The target is a VapC family toxin of a type II toxin-antitoxin system, from a Gammaproteobacteria bacterium.

Target sequence: MNFWDASALVQLYLRESRVEALESILESDPNCAIWWGTHVEYASAISRREREGDLGPDQSADLFRRFDKLVLQGFHEIAPTHRLRSTARRLLRVHSLKAADALQLAAAIQVADNEPSQIGFVCLDARLNEAARREGFPILVNR

Starting binder sequence: SDREERRRLLEKDKRKYFRLIFRLAKIYQSSGGPNDPKVRKEIKEIEEEMDEVLEEMKKLLERLQ

Here is the predicted structure of the unmutated complex.
Amino acid sequence: MNFWDASALVQLYLRESRVEALESILESDPNCAIWWGTHVEYASAISRREREGDLGPDQSADLFRRFDKLVLQGFHEIAPTHRLRSTARRLLRVHSLKAADALQLAAAIQVADNEPSQIGFVCLDARLNEAARREGFPILVNR
Amino acid sequence: SDREERRRLLEKDKRKYFRLIFRLAKIYQSSGGPNDPKVRKEIKEIEEEMDEVLEEMKKLLERLQ
């Protein structure tokens, strides 16, 4: 099982960056863990492209529908908890991260359950990858 | 075991579903989108296969619970 940050997950559908690497990771291990808030980050990315005219309304609706189906049937979704929130607040004090990225990393730490070396971290953001590396995660998409 | 075999079948279905997502995304990038008459039949066939895979995944997940 690998943990997927929103930056990588969005690219499965948009195919703008690192697509071959992401496809290879899924072929190797199709079991994905995602943060509960990733659903909202995905919606934000699609909605922005629709507002900017890069996606039509029908394309956007289709992308939402496909994502909803896959999340319900295929992903391990990490729920928000008091413990996860406390972990995210700790991460913000020791890593230079945005709040959303700290929640992503806190969710990864929770699913790793003290064994971060056993869960690959799939992310396209360099700053979040460095923080995850320092927390003991194998980084599956390197620069 | 039966549980391990169902887990392996579920992983196979997940890989198949992701490959179908990738095929569909490539068609969208290289065409006029989902309503382009040149690709509409191919898109429909992929979507039907995706629905079949999801239904199989749902049945496998129910048996693992």
């Amino acid at each position: 099982m690998n943990f997927w940050d929103a930056s990588a997950l969005v690219q499965l559908y948009l195919r703008e960056s690192r697509v071959e690497a992401l496809e290879s990771i899924l072929e190797s291990d199709p079991n994905c863990a995602i943060w509960w808030g990733t659903h909202v980050e995905y919606a934000s990315a699609i909605s922005r492209r629709e507002r900017e005219g890069d996606l039509g309304p029908d394309q956007s609706a289709d992308l939402f529908r496909r994502f909803d189906k896959l999340v319900l049937q295929g992903f391990h979704e990490i729920a928000p908890t008091h413990r996860l929130r406390s972990t995210a607040r700790r991460l913000l004090r020791v890593h230079s991260l945005k709040a959303a990225d700290a929640l992503q990393l806190a969710a990864a730490i929770q699913v790793a359950d003290n064994e971060p070396s056993q869960i690959g971290f799939v992310c396209l953001d360099a700053r979040l990858n460095e923080a995850a590396r320092r927390e003991g995660f194998p980084i599956l998409v390197n620069r | 075991s039966d549980r391990e075999e169902r887990r392996r079948l579920l992983e196979k279905d997940k890989r198949k579903y992701f490959r179908l997502i990738f095929r569909l995304a490539k068609i969208y990038q290289s065409s006029g989108g989902p309503n382009d008459p040149k690709v509409r039949k191919e898109i429909k066939e992929i979507e039907e296969e995706m629905d079949e895979v999801l239904e199989e995944m749902k049945k496998l997940l129910e048996r693992l619970q």

Every structure and binding effect described here is computed, and none is measured.

Q: Are the binder substitutions Pro34 to Val, in the loop, and Leu61 to Lys, in helix 2, predicted to be deleterious to binding?

A: No, they are advantageous, and this design becomes the incumbent. Val34 rests against the target's Gln59, which proline only grazed. Lys61 trades packing on the target's Gln73 for a hydrogen bond to the Leu72 backbone. Either could explain the gain.

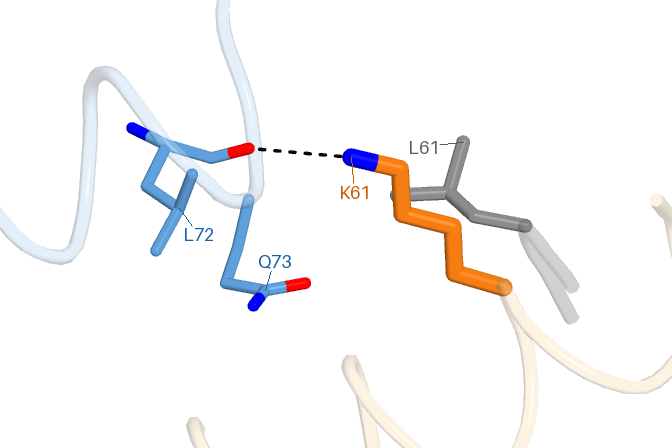
Leu61 to Lys beside Leu72 and Gln73, with the old side chain gray, the new one orange and target residues blue. In every panel, a dashed line is a polar contact in that particular model; some don't hold up in repeat predictions, and the text doesn't count them.

Q: How do Tyr28 to Ser, in helix 1, and Met57 to Asn, in helix 2, rate for predicted affinity?

A: Negative, most likely. Tyr28 lay against the target's Gln59 and Leu63 and hydrogen-bonded to Asp62, whereas serine only brushes Arg66. Asn57 loses most of methionine's contact with the target's Gln73. Both replacements are probably too short.

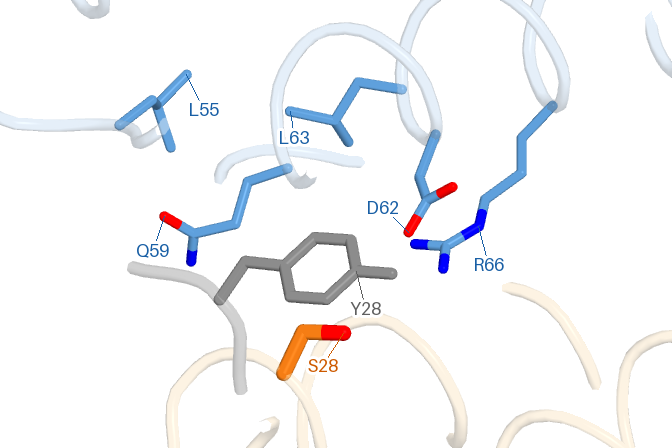
Tyr28 to Ser with the target's Gln59, Asp62, Leu63 and Arg66.

Q: What is the modelled binding consequence of Glu11 to Met with Phe22 to Pro, both in helix 1?

A: Decline. Met11 still meets the target's Pro30 but cannot keep glutamate's hydrogen bond to Asn31. Pro22 gives up the ring's packing on the target's Leu12, Tyr13 and Leu26, and may also distort the helix.

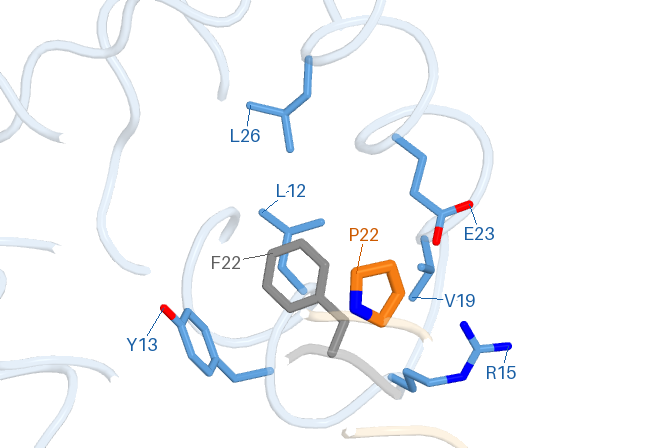
Phe22 to Pro with the target's Leu12, Tyr13, Arg15 and Leu26.

Q: What is the expected effect on binding of Phe22 to Leu with Lys58 to Arg, in helix 2?

A: Neutral, so the incumbent stays. Leu22 keeps the target's Leu12 and exchanges Tyr13 and Leu26 for Glu23. Arg58 lies against the target's Gln73 as lysine did. The aromatic ring appears dispensable.

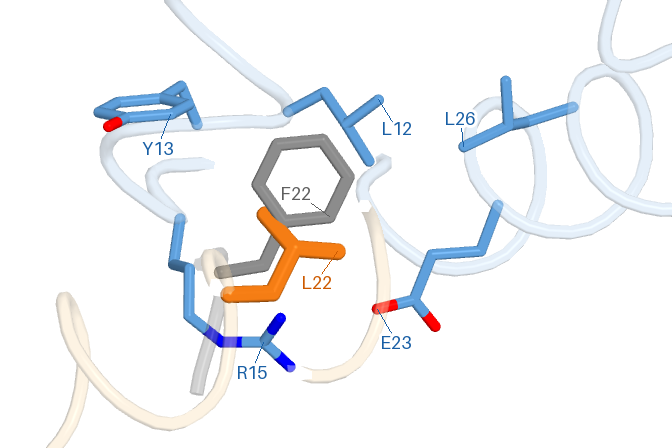
Phe22 to Leu with the target's Leu12, Tyr13, Glu23 and Leu26.

Q: Are Phe18 to Ala, in helix 1, and Tyr28 to Trp predicted to harm binding?

A: Yes, severely, and the binder can no longer be placed reliably. Phe18 covered the target's hydrophobic Leu26, Leu70 and Phe75, which alanine is probably too small to do. Tryptophan also lacks the hydroxyl that Tyr28 offered the target's Asp62.

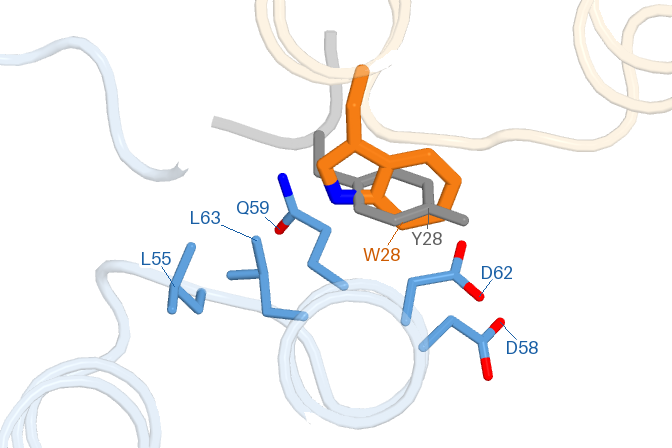
Tyr28 to Trp with the target's Gln59, Asp62 and Leu63.

Q: Are Tyr17 to Ile and Lys26 to Gln, both in helix 1, positive, negative or null for computed affinity?

A: Negative, most likely. Ile17 scarcely reaches the target's Leu70, where tyrosine sat. Gln26 keeps lysine's packing on the target's Arg15 without the like charge, but any relief seems to be outweighed.

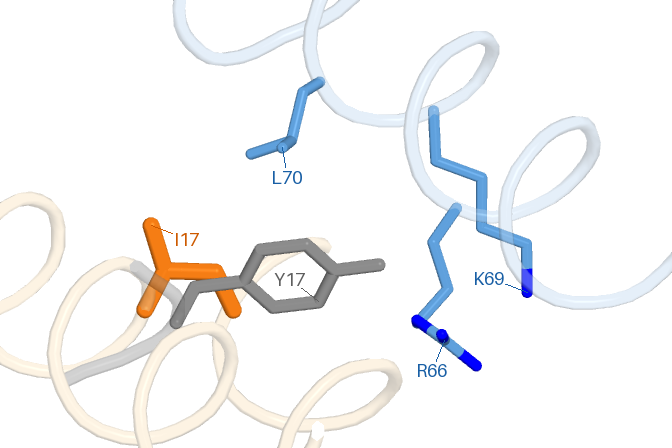
Tyr17 to Ile with the target's Arg66, Lys69 and Leu70.

Q: Which word describes the predicted binding consequence of Lys14 to Arg, in helix 1, with Leu54 to Asp, in helix 2?

A: Decline. Arg14 preserves the hydrogen bond to the target's Asn31 but leaves Pro30. Asp54 replaces packing on the target's Lys69 and Gln73 with a salt bridge to Lys69, perhaps a poor exchange given the cost of stripping water from charges.

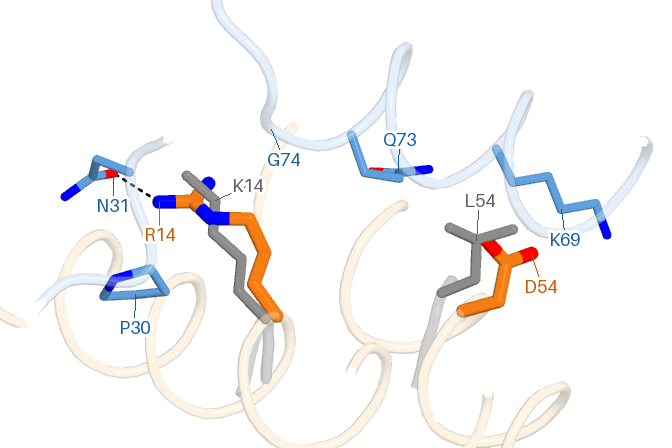
Lys14 to Arg and Leu54 to Asp with the target's Pro30, Asn31, Lys69 and Gln73.

Q: What is the modelled effect on binding of Phe22 to Ser with Gln29 to Lys, in helix 1?

A: Positive, strongly so, giving a new incumbent. Ser22 gives up hydrophobic packing and hydrogen-bonds to the target's Arg15 and Glu23. Lys29 bonds to the target's Arg15 backbone, where glutamine had only glancing contacts nearby. Polar pairing seems to suit this patch, though the credit cannot be divided.

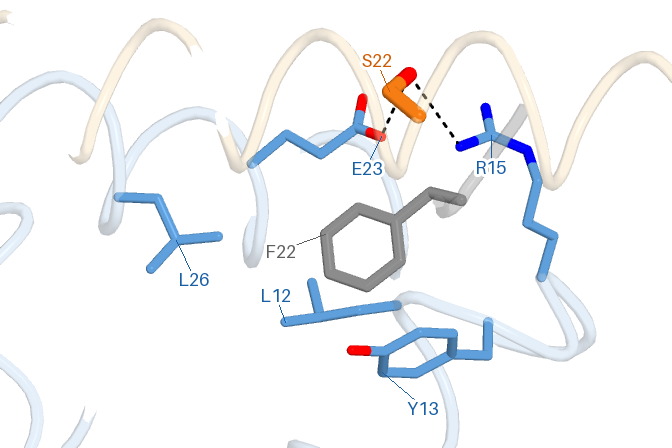
Phe22 to Ser with the target's Leu12, Tyr13, Arg15 and Glu23.

Q: Are Lys14 to Gly and Lys29 to Arg expected to be deleterious to binding?

A: Yes, greatly, and no dependable complex emerges. Glycine removes the side chain that met the target's Pro30 and Asn31, and may loosen the helix. Arginine keeps the charge at 29 but might not reproduce lysine's backbone bond.

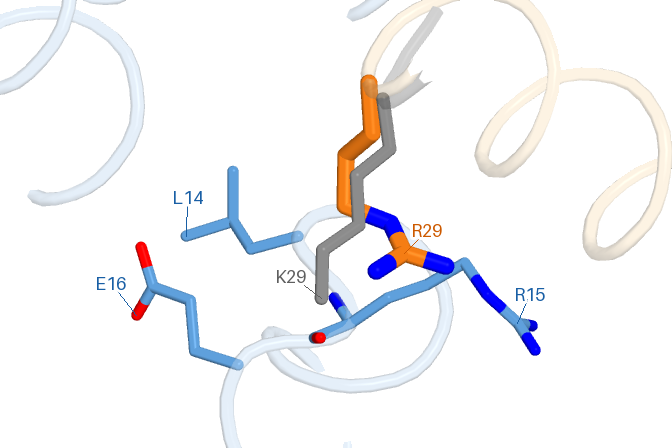
Lys29 to Arg, laid onto the earlier design's pose, with the target's Leu14, Arg15 and Glu16.

Q: How do Ala25 to Ser, in helix 1, and Glu47 to Phe, in helix 2, rate for predicted affinity?

A: Positive, most likely, and both are carried forward. Ser25 keeps alanine's fit against the target's Tyr13 and Arg15 while adding hydrogen bonds to Arg15 and the Leu12 backbone. Phe47 forfeits salt bridges to the target's Arg65 and Arg66, but packs against Asp62 and Arg66 and removes a like charge near Asp62.

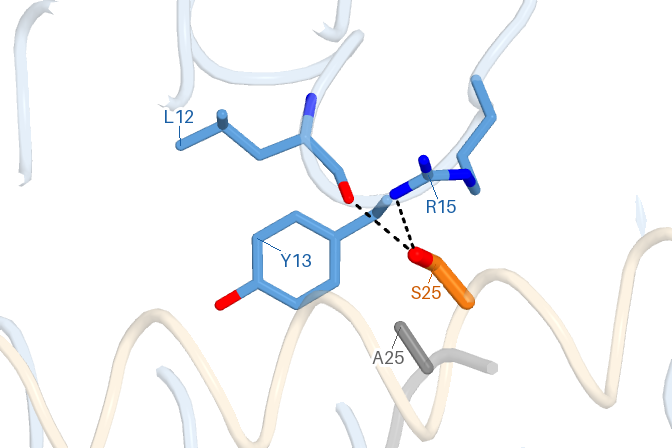
Ala25 to Ser with the target's Leu12, Tyr13 and Arg15.

Q: What is the computed binding consequence of Tyr17 to Lys with Ile21 to Leu, in helix 1?

A: Decline, a steep one, leaving the binder's position uncertain. Lysine puts a charge where tyrosine covered the target's Leu70. Leucine branches differently from isoleucine and may fit the target's Leu12 and Tyr13 less well.

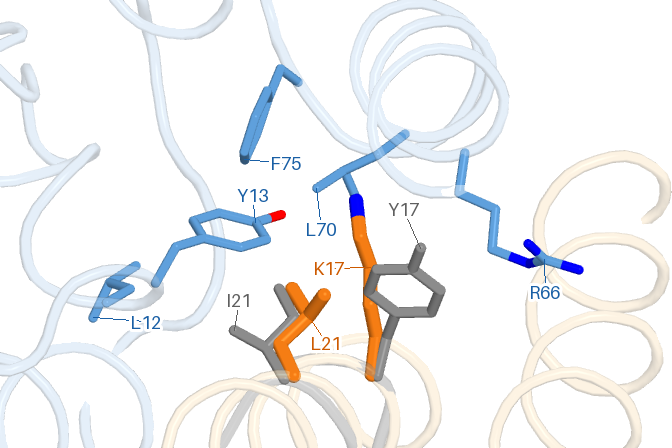
Ile21 to Leu and Tyr17 to Lys, laid onto the earlier design's pose, with the target's Leu12, Tyr13 and Leu70.

Q: What is the predicted effect on binding of Lys14 to Glu with Phe47 to Ile?

A: Negative, by a wide margin, with no trustworthy placement. Glutamate lacks the amine that bonded to the target's Asn31, and isoleucine lacks the flat face that lay against Asp62 and Arg66. Either loss could be responsible.

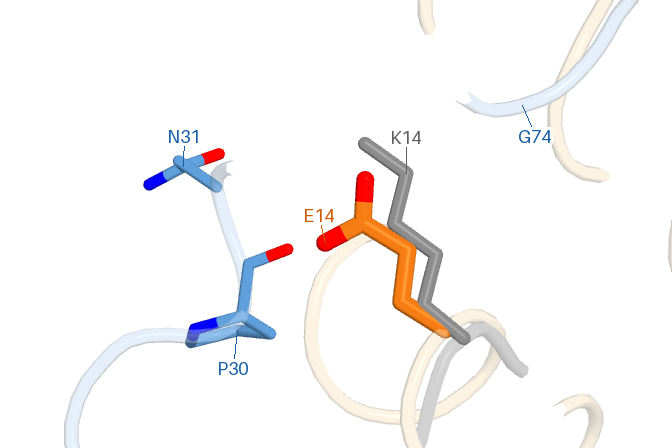
Lys14 to Glu with the target's Pro30, Asn31 and Gly74.

Q: Are Lys26 to Leu and Asp51 to Thr, in helix 2, modelled as deleterious to binding?

A: Yes, very much so, and the binding arrangement is unresolved. Leucine removes a like charge beside the target's Arg15, but threonine cannot form Asp51's salt bridge to the target's Arg66. That loss is a plausible cause, though it is not tested alone.

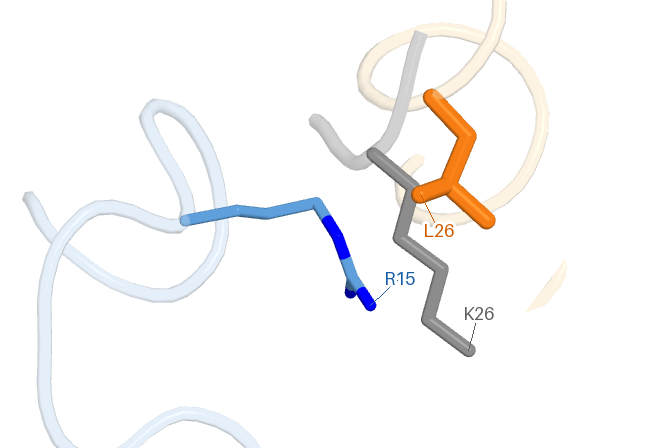
Lys26 to Leu beside the target's Arg15.

Q: Are Ile21 to Met and Phe47 to Tyr positive, negative or null for expected affinity?

A: Strongly negative, most likely. Tyr47 retains its packing and adds a hydrogen bond to the target's Asp62. Met21, however, keeps the target's Tyr13 but loses Leu12, and the binder's Ser25 loses its hydrogen bonds. This suggests that isoleucine helps seat helix 1.

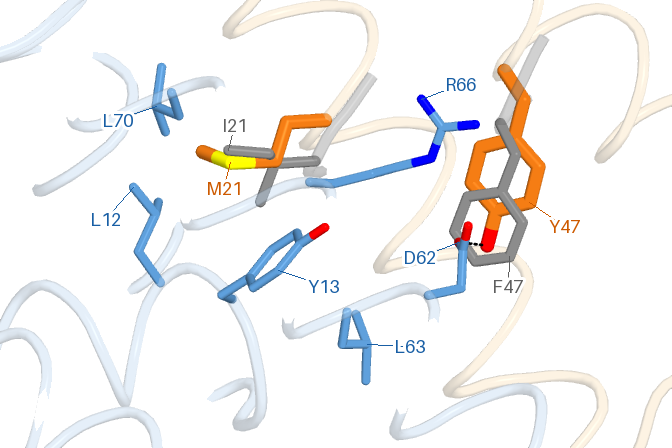
Phe47 to Tyr and Ile21 to Met with the target's Leu12, Tyr13, Asp62 and Arg66.

Q: Which word captures the predicted binding consequence of the binder's Arg15 to Asp, in helix 1, with Lys29 to Trp?

A: Decline, and a large one, with no credible docking. Arginine bonded to the backbone of the target's Glu27 and Ser28, whereas aspartate would bring negative charge to that acidic stretch. Tryptophan substitutes a bulky ring for the amine that reached the target's Arg15 backbone.

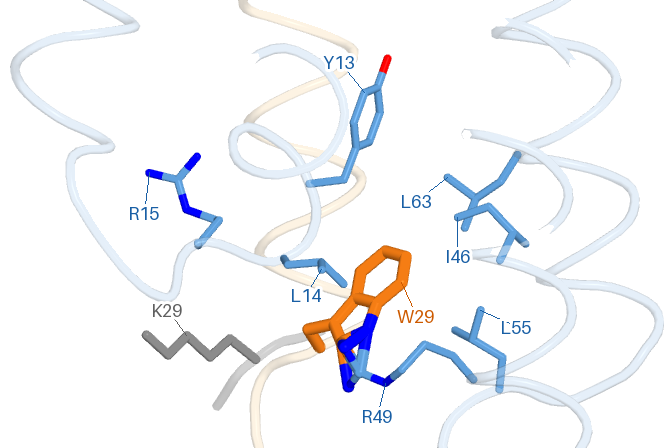
Lys29 to Trp with the target's Tyr13, Leu14, Arg15 and Arg49.

Q: What is the computed effect on binding of Glu11 to Leu with Tyr17 to Ala?

A: Negative, sharply. Leu11 stays on the target's Pro30 without the hydrogen bond to Asn31, and Ala17 hardly meets Leu70. The binder's Phe18 and Ile21 also shed contacts, hinting that helix 1 shifts.

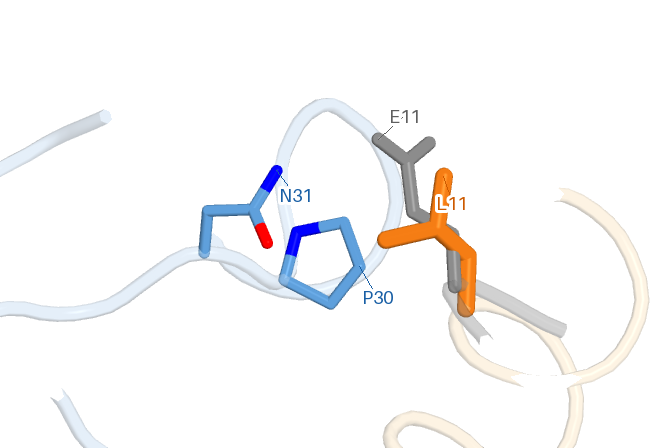
Glu11 to Leu with the target's Pro30 and Asn31.

Q: Are Glu11 to Phe and Met50 to Ile, in helix 2, predicted to be deleterious to binding?

A: Yes, markedly. Phe11 rests on the target's Pro30 but, like methionine and leucine, cannot replace the bond to Asn31. The shorter Ile50 loses methionine's contact with the target's Arg66.

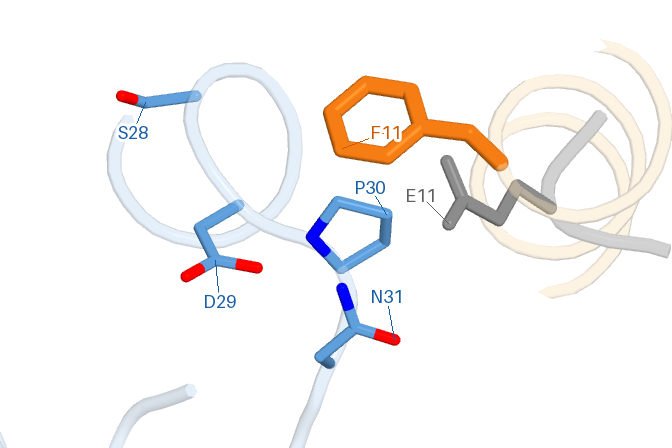
Glu11 to Phe with the target's Ser28, Asp29, Pro30 and Asn31.

The best design is the incumbent from trial 10, which carries Ser22, Ser25, Lys29, Val34, Phe47 and Lys61. It is predicted to bind far better than the start, with a confidently modelled interface.

Final binder sequence: SDREERRRLLEKDKRKYFRLISRLSKIYKSSGGVNDPKVRKEIKEIFEEMDEVLEEMKKLKERLQ

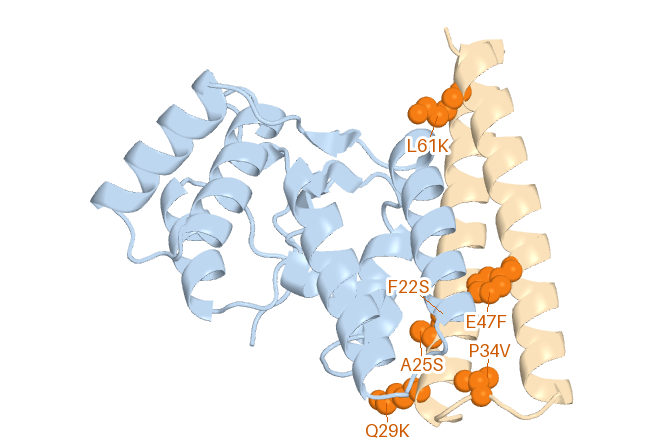
The final complex, with the target pale blue, the binder pale orange and side chains that differ from the start as orange spheres.

Because substitutions came in pairs, each preference is an inference. In the binder's helix 1, the predictions favor a hydrophobic center of Tyr17, Phe18 and Ile21 over the target's Leu12, Tyr13, Leu26, Leu70 and Phe75. At one end, they favor polar Glu11, Lys14 and Arg15 against the target's stretch from Glu27 to Asn31. At the other, they favor small hydroxyls at 22 and 25 and lysine at 29 around the target's Arg15, with Tyr28 against Gln59 and Leu63.

In the binder's loop, they favor Val34 on the target's Gln59. In helix 2, they favor Phe47, Met50 and acidic Asp51 around the target's Arg66, nonpolar residues at 54 and 57, and Lys61 reaching the Leu72 backbone. They argue against shrinking or reshaping the hydrophobic center, placing nonpolar residues at 11, putting proline or glycine into helix 1, and reversing the positive charges at 14 and 15.